# Shaping a minibinder against an Aha1-like domain

This site posed a problem of mixed chemistry: exposed strands, aromatic side chains and charged helices lay close together, so a partner had to cover greasy surface while satisfying the polar groups beside it. The target was an Activator of Hsp90 ATPase homologue 1/2-like C-terminal domain-containing protein.

Target sequence: MTLIKSPVARATMLIRRPVEEVFNAFVDPTVTTRFWFSRSSGQLAPGKTVTWYWDQYGVSGEVTVTALEKNQRIAIEWPTPVEWTFTPKGNDTTFVSIVASGFTGTDDEKVAQALDSTEGFNLVISACKALLEHGIDLQLISDKNPDAAVSGT

Starting minibinder: MRRYTREVMEALLRLKGVEARPGDKLVPQASAPGALYVKLERDGRVLRVFMPAEEVREVLRSQ

Predicted complex (target, then binder):
């Protein structure tokens, strides 16, 4: 495949909760671990590097925070750029946009990265919506690939 | 028990034309959701090799 532009992964979702709650869900690991990764080495803070763990898969990743604008924006490198934006839409609702970019390698590899990340971020944002609006832990991330799950964790 | 052993990571790297050496440190790491890479550390330098999810599943099935 030959690309004219570098592909991006994108997920968007209206979450019917106040922007302060929606933003906090992605910053505070006591909330985030209910719908995404299973452990974090710490809370996100500007310039800080934290480790996110998916114990259900036996993997981890390092995340460096490049911007943290309260109730508005999160930017990280993981290892390539990921950006959240949070837009209040009235009536205590929040429009969330997640964009991952900067994929590397051949054009086919960039497309594979964008497809995998689009799938993953859409599952994450959907699980977040279910948790915040309805108090339901969907376990979408653990159930995405049961054959890769680590036994006994 | 599906874990990313050194043997699995070496197989993944070979799919991308990368040959690990005995002294290399190999670490499976998550990037953006749904993406895996193998981090190869050699002589203080780091190479990150992205692994598409379907290729990871195929290697794990062959183990």
């Amino acid at each position: 495949m030959t690309l004219i532009k570098s592909p991006v992964a994108r997920a968007t979702m209206l979450i019917r909760r106040p922007v302060e709650e929606v933003f906090n869900a992605f910053v505070d690991p006591t909330v985030t671990t209910r719908f995404w990764f299973s452990r974090s080495s710490g809370q996100l803070a500007p310039g800080k590097t934290v480790t996110w763990y998916w114990d259900q898969y036996g993997v981890s990743g390092e995340v460096t925070v490049t911007a943290l604008e309260k109730n508005q924006r999160i930017a990280i490198e993981w290892p390539t750029p990921v950006e959240w934006t949070f837009t209040p839409k009235g009536n205590d609702t929040t429009f969330v946009s997640i964009v991952a970019s900067g994929f590397t390698g051949t054009d086919d590899e960039k497309v594979a990265q964008a497809l995998d990340s689009t799938e993953g971020f859409n599952l994450v944002i959907s699980a977040c919506k279910a948790l915040l609006e309805h108090g339901i832990d969907l376990q979408l991330i653990s159930d995405k690939n049961p054959d890769a799950a680590v036994s006994g964790t | 028990m599906r874990r990313y052993t050194r043997e699995v990571m070496e197989a993944l790297l070979r799919l991308k034309g990368v040959e690990a050496r005995p002294g290399d440190k190999l670490v499976p790491q998550a990037s953006a959701p749904g993406a895996l890479y193998v981090k190869l550390e050699r002589d203080g330098r780091v190479l990150r090799v992205f692994m598409p999810a379907e290729e990871v599943r195929e290697v794990l099935r062959s183990q």

All structures and effects on binding were computed, and none was tested experimentally. Each candidate was built on the best design so far, the reference, and its edits were kept only if it outperformed that design. Edited positions always belong to the binder.

## Candidate 1: Lys3

With lysine in place of Arg3, the predicted verdict for binding was essentially no change. The loop arginine had grazed target Val150, whereas lysine lay against target Ala148 and Ala149. One long, positive side chain apparently served as well as the other, and the reference stayed.

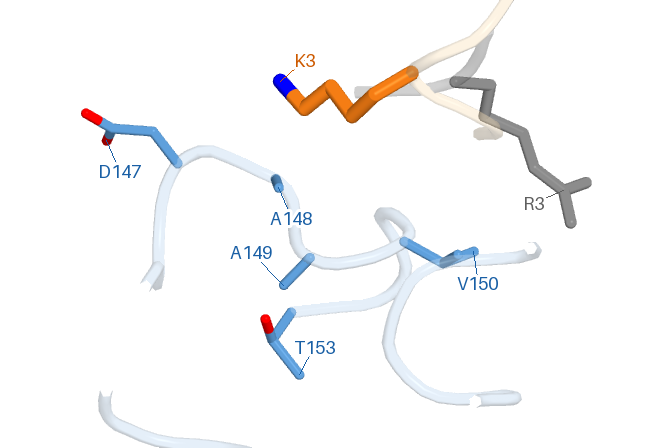
Lysine in place of Arg3 near target Ala148, Ala149 and Val150, with the old side chain gray, the new one orange and target residues blue. Here and below, any dashes link polar atoms that lie close in one sampled model; only those that persist from model to model count as bonds in the text.

## Candidate 2: Lys2, Leu3, Glu32 and Glu57

Following lysine in place of Arg2, leucine in place of Arg3, glutamate in place of Ala32 and glutamate in place of Arg57, predicted binding was greatly reduced. No reliable pose emerged. Ala32 had made a backbone hydrogen bond with target Trp78 and rested on target Phe121, where burying a carboxylate could be costly. Any relief of the repulsion between binder Arg57 and target Lys144 did not rescue the combination.

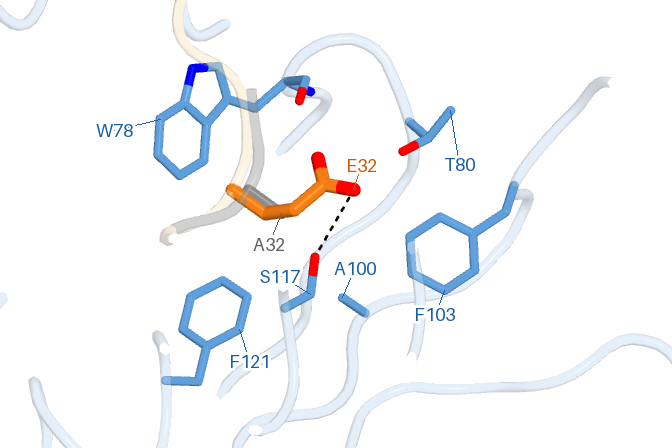
Glutamate in place of Ala32, with target Trp78, Ser117 and Phe121.

## Candidate 3: Val48

In the variant with valine in place of Arg48, the modelled association was weaker than in the reference. From the binder's third strand, arginine had leaned on target Pro79. Valine gave no dependable pose, perhaps because it lacked arginine's reach or charge.

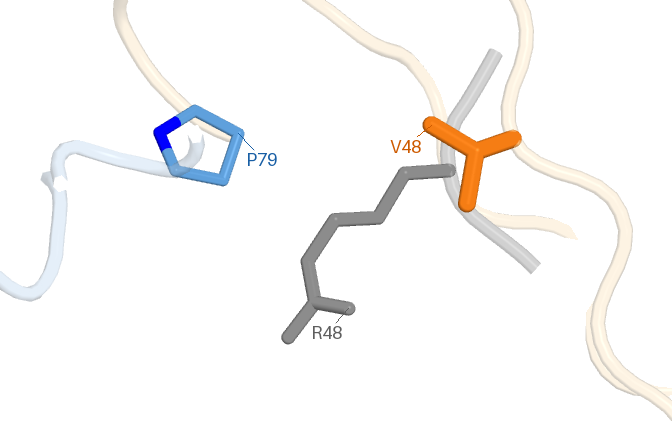
Valine in place of Arg48, with target Pro79.

## Candidate 4: Val16

When valine was introduced in place of Lys16, the predicted verdict was impairment. This lysine, on the first helix, had formed a salt bridge with target Glu109. Valine cannot pair with an acid, which plausibly explained why the docking became uncertain.

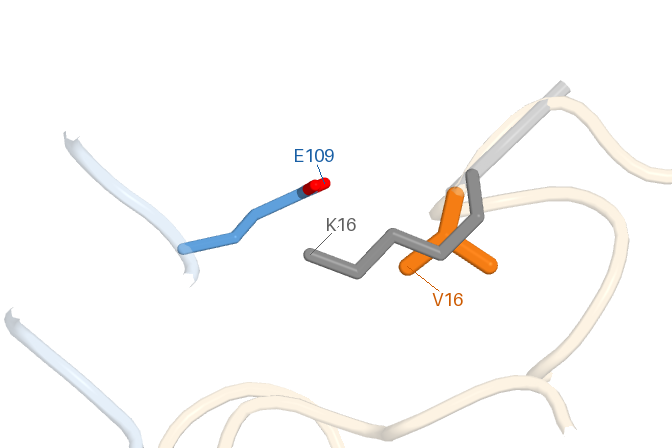
Valine in place of Lys16, with target Glu109.

## Candidate 5: Ile2, Ile28 and Met50

Following isoleucine in place of Arg2, isoleucine in place of Pro28 and methionine in place of Phe50, computed binding fell sharply. Pro28 had sat on target Val59, and Phe50 had covered target Ala112 and Gln113. Flexible methionine may have been a poor substitute for a flat ring, but without a credible pose the cause remained open.

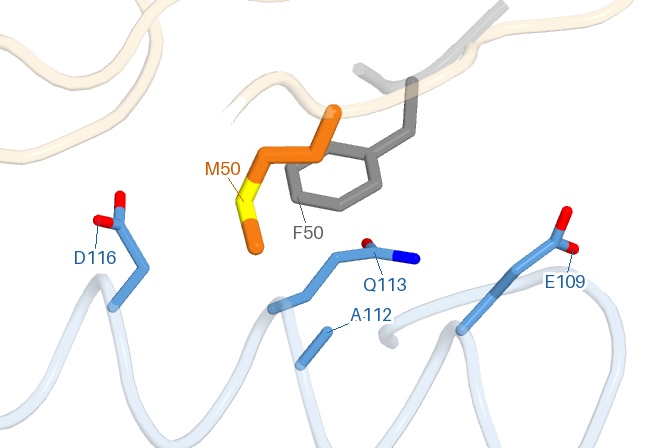
Methionine in place of Phe50, with target Ala112, Gln113 and Asp116.

## Candidate 6: Tyr3, Gly32, Gln34 and Asp57

With tyrosine in place of Arg3, glycine in place of Ala32, glutamine in place of Gly34 and aspartate in place of Arg57, the predicted association was weaker than the reference's. The complex was poorly defined. Glycine removed the methyl group beside target Phe121, while glutamine added bulk where Gly34 had skimmed target Asp116 and Lys144. Either might have unsettled the binding loop.

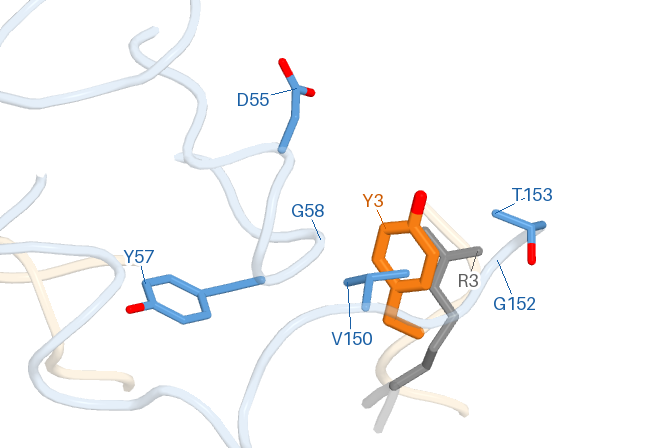
Tyrosine in place of Arg3, with target Tyr57, Gly58 and Val150.

## Candidate 7: Lys3, Asp32 and Ile53

For lysine in place of Arg3, aspartate in place of Ala32 and isoleucine in place of Ala53, the computed verdict was impairment. No pose could be trusted. Since Lys3 alone had been neutral, suspicion fell on the acid near target Phe121, or on added bulk where the backbone of binder Ala53 had hydrogen-bonded to target Asp116.

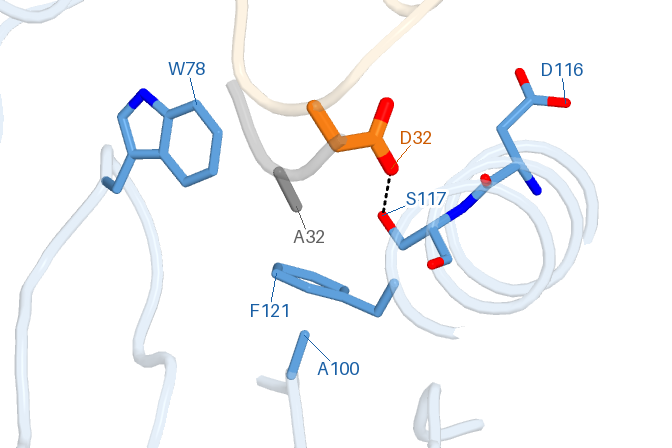
Aspartate in place of Ala32, with target Trp78, Asp116 and Phe121.

## Candidate 8: Met16, Val35 and His48

Following methionine in place of Lys16, valine in place of Ala35 and histidine in place of Arg48, predicted binding was much reduced. The model found no convincing arrangement. Ala35 had only brushed target Ser117, but the other edits removed the charge facing target Glu109 and the long chain on target Pro79, echoing the earlier single losses.

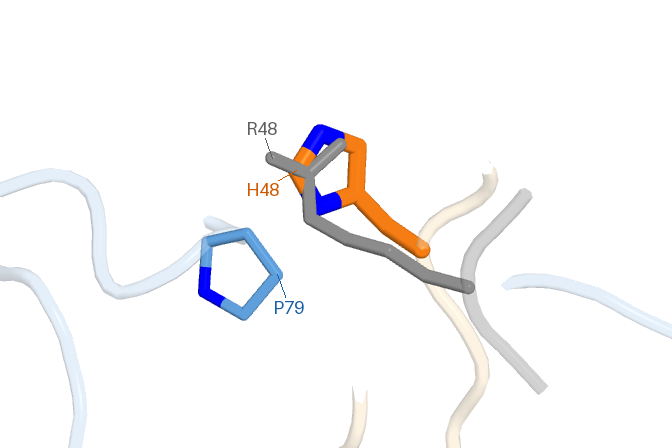
Histidine in place of Arg48 near target Pro79, with the variant laid onto the earlier design's pose.

## Candidate 9: Ala28, Glu29, Arg31 and Gln32

With alanine in place of Pro28, glutamate in place of Gln29, arginine in place of Ser31 and glutamine in place of Ala32, the modelled association was stronger than in the reference. Ser31 had hardly reached the target. Arginine lay along target Trp78 and hydrogen-bonded to its backbone and to target Ser117, suiting both the ring and its polar surroundings. Gln32 gave up alanine's backbone bond and settled against target Asp116, Ser117 and Gly120, while Ala28 and Glu29 made only glancing contact.

The pose shifted, too. Binder Pro33 left target Trp36, Trp78 and Gly120, binder Ala30 gained packing on target Val59 and Ser60, and binder Arg3 bonded to the backbone of target Ala148. No edit could be credited alone, and all four entered the new reference.

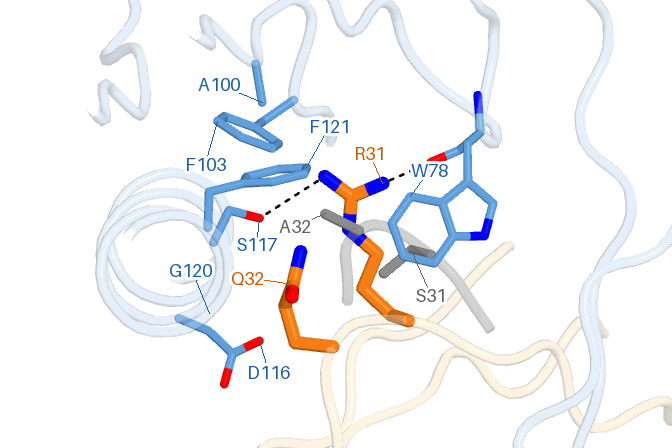
Glutamine in place of Ala32 and arginine in place of Ser31 near target Trp78, Ser117 and Gly120, with the old binder laid onto the new pose.

## Candidate 10: Met3, Met31, Met50 and Glu61

With methionine in place of Arg3, Arg31 and Phe50, and glutamate in place of Arg61, the predicted verdict was severe impairment. No clear pose survived. Methionine could not reproduce the arginines' side-chain hydrogen bonds, and glutamate put a like charge where Arg61 had paired with target Asp147. These losses probably compounded one another.

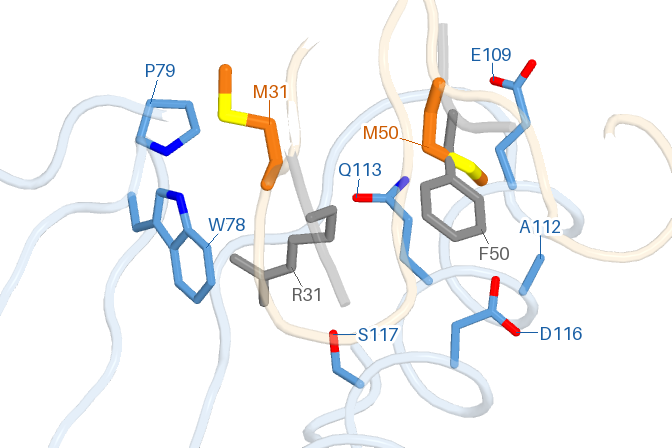
Methionine in place of Arg31 and Phe50, with target Trp78, Gln113 and Ser117.

## Candidate 11: Ile31, Met32, Leu34 and Thr50

Following isoleucine in place of Arg31, methionine in place of Gln32, leucine in place of Gly34 and threonine in place of Phe50, computed binding was heavily reduced. The docking was unresolved. Likely costs included arginine's bonds to target Trp78 and Ser117, and the ring covering target Ala112, Gln113 and Asp116.

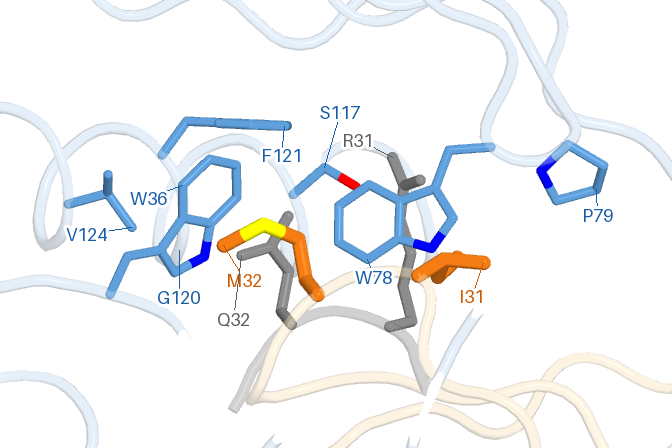
Methionine in place of Gln32 and isoleucine in place of Arg31, with target Trp78, Ser117 and Phe121.

## Candidate 12: Ile30, Ser31, Ala32 and Tyr48

With isoleucine in place of Ala30, serine in place of Arg31, alanine in place of Gln32 and tyrosine in place of Arg48, the predicted association was far weaker than the reference's. No placement was reliable. Ala30 had nestled against target Trp54 and Val59 while pairing its backbone with target Ser60, so a branched side chain may have pried the strands apart. The loop reversions and the edit facing target Pro79 could also have contributed.

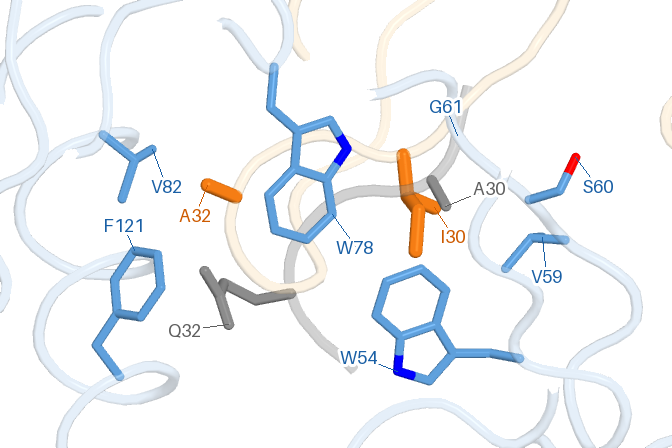
Isoleucine in place of Ala30 and alanine in place of Gln32, with target Trp54, Ser60 and Trp78.

## Candidate 13: Ala33

When alanine was introduced in place of Pro33, the computed verdict was improvement. Proline had touched target Tyr57, Ile141 and Lys144. Alanine kept only the Lys144 packing and a backbone hydrogen bond to target Asn145. Elsewhere, binder Arg3 and Gln32 gained hydrogen bonds to the target's Tyr57 backbone and Trp36, respectively, while Gln32 left target Asp116 and binder Arg61 lost its salt bridge. The contacts did not clearly explain the gain, though removing proline's ring may have let the loop relax. This became the reference.

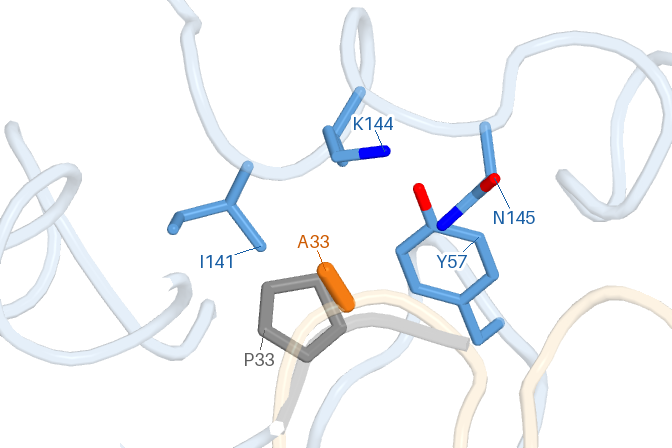
Alanine in place of Pro33, with target Tyr57, Ile141, Lys144 and Asn145.

## Candidate 14: Gly28, Lys31, Ser34 and Phe37

Following glycine in place of Ala28, lysine in place of Arg31, serine in place of Gly34 and phenylalanine in place of Tyr37, predicted binding dropped steeply. The pose was again uncertain. Lysine kept the charge but lacked the flat, branched group suited to bridging target Trp78 and Ser117. Phenylalanine lacked the hydroxyl that had bonded to target Gln113. Either loss might have mattered, as might the altered backbone flexibility.

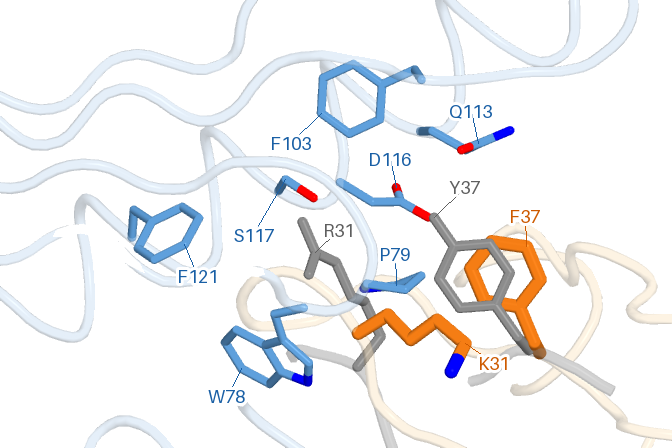
Lysine in place of Arg31 and phenylalanine in place of Tyr37, with target Trp78, Gln113 and Ser117.

## Candidate 15: Leu9, Ser35 and Arg47

With leucine in place of Met9, serine in place of Ala35 and arginine in place of Leu47, the modelled association was stronger than in the reference. Alanine had just grazed target Asp116, whereas serine hydrogen-bonded to it, a small donor suiting a nearby acid. Binder Gln32 traded its bond to target Trp36 for packing on target Asp116 and Ser117, and binder Ala33 reached target Ile141. Leu9 and Arg47 made no sustained target contact, though indirect effects remained possible. All three were carried forward.

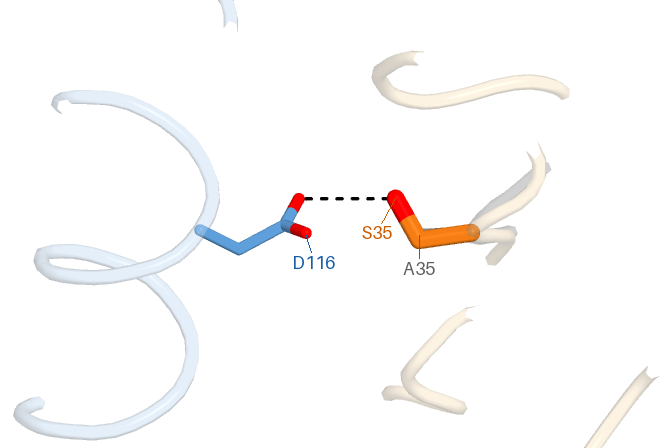
Serine in place of Ala35, with target Asp116.

## Candidate 16: Val28, Met32 and Tyr61

For valine in place of Ala28, methionine in place of Gln32 and tyrosine in place of Arg61, the predicted verdict was little change. Valine pressed more firmly on target Val59, methionine exchanged target Ser117 for Phe121, and tyrosine packed on target Asp147 and bonded to its backbone. The added contacts brought no evident benefit, so the reference stayed.

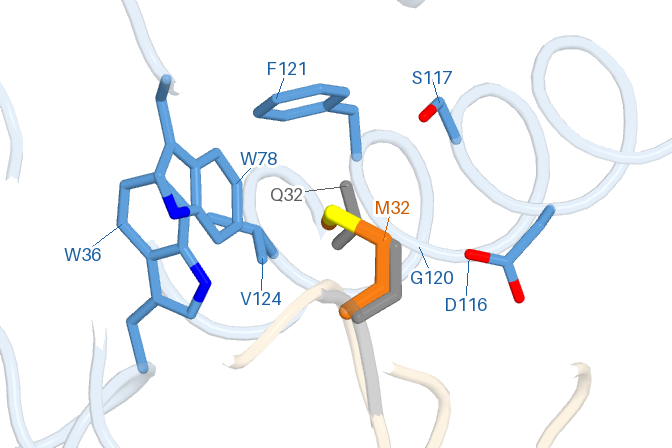
Methionine in place of Gln32, with target Trp78, Asp116, Gly120 and Phe121.

## What the target wants from a binder

Candidate 15 was the best overall, with a confidently modelled interface and predicted binding far better than the starting design's.

Final minibinder: MRRYTREVLEALLRLKGVEARPGDKLVAEARQAGSLYVKLERDGRVRRVFMPAEEVREVLRSQ

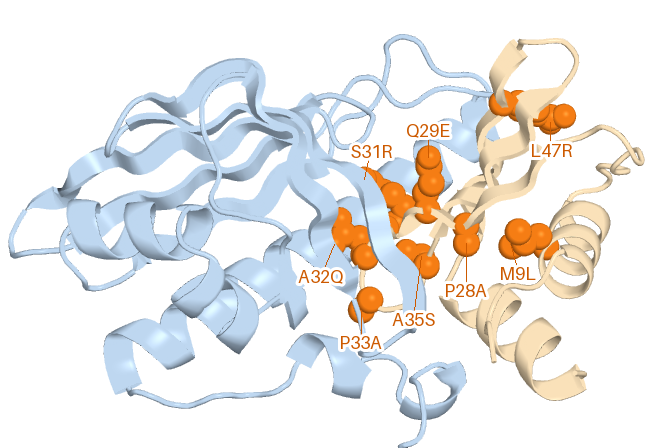
The final complex, with the target pale blue, the binder pale orange and side chains differing from the start as orange spheres.

The predictions favored an interface centered on binder residues 30 to 35. Small Ala30 allowed backbone pairing with target Ser60, and Arg31 bridged target Trp78 and Ser117. Position 32 accommodated a long, neutral glutamine or methionine against the target helix. Alanine was preferred to proline at 33, and Ser35 offered a hydroxyl to target Asp116.

Around this core, binder Tyr37 and Phe50 laid rings against target Gln113, and binder Arg48 reached target Pro79. Binder Arg3 and Tyr4 held the backbone of target Tyr57, while binder Arg57 rested on target Asp147 and Ala148.

The clearest predicted penalties came from valine in place of Arg48 or Lys16, although the latter's salt bridge was not among the final contacts. Acids at 32, bulk at 30 or 34, and replacements of Arg31 or Phe50 also looked worth avoiding, with the caveat that each was tried only alongside other edits.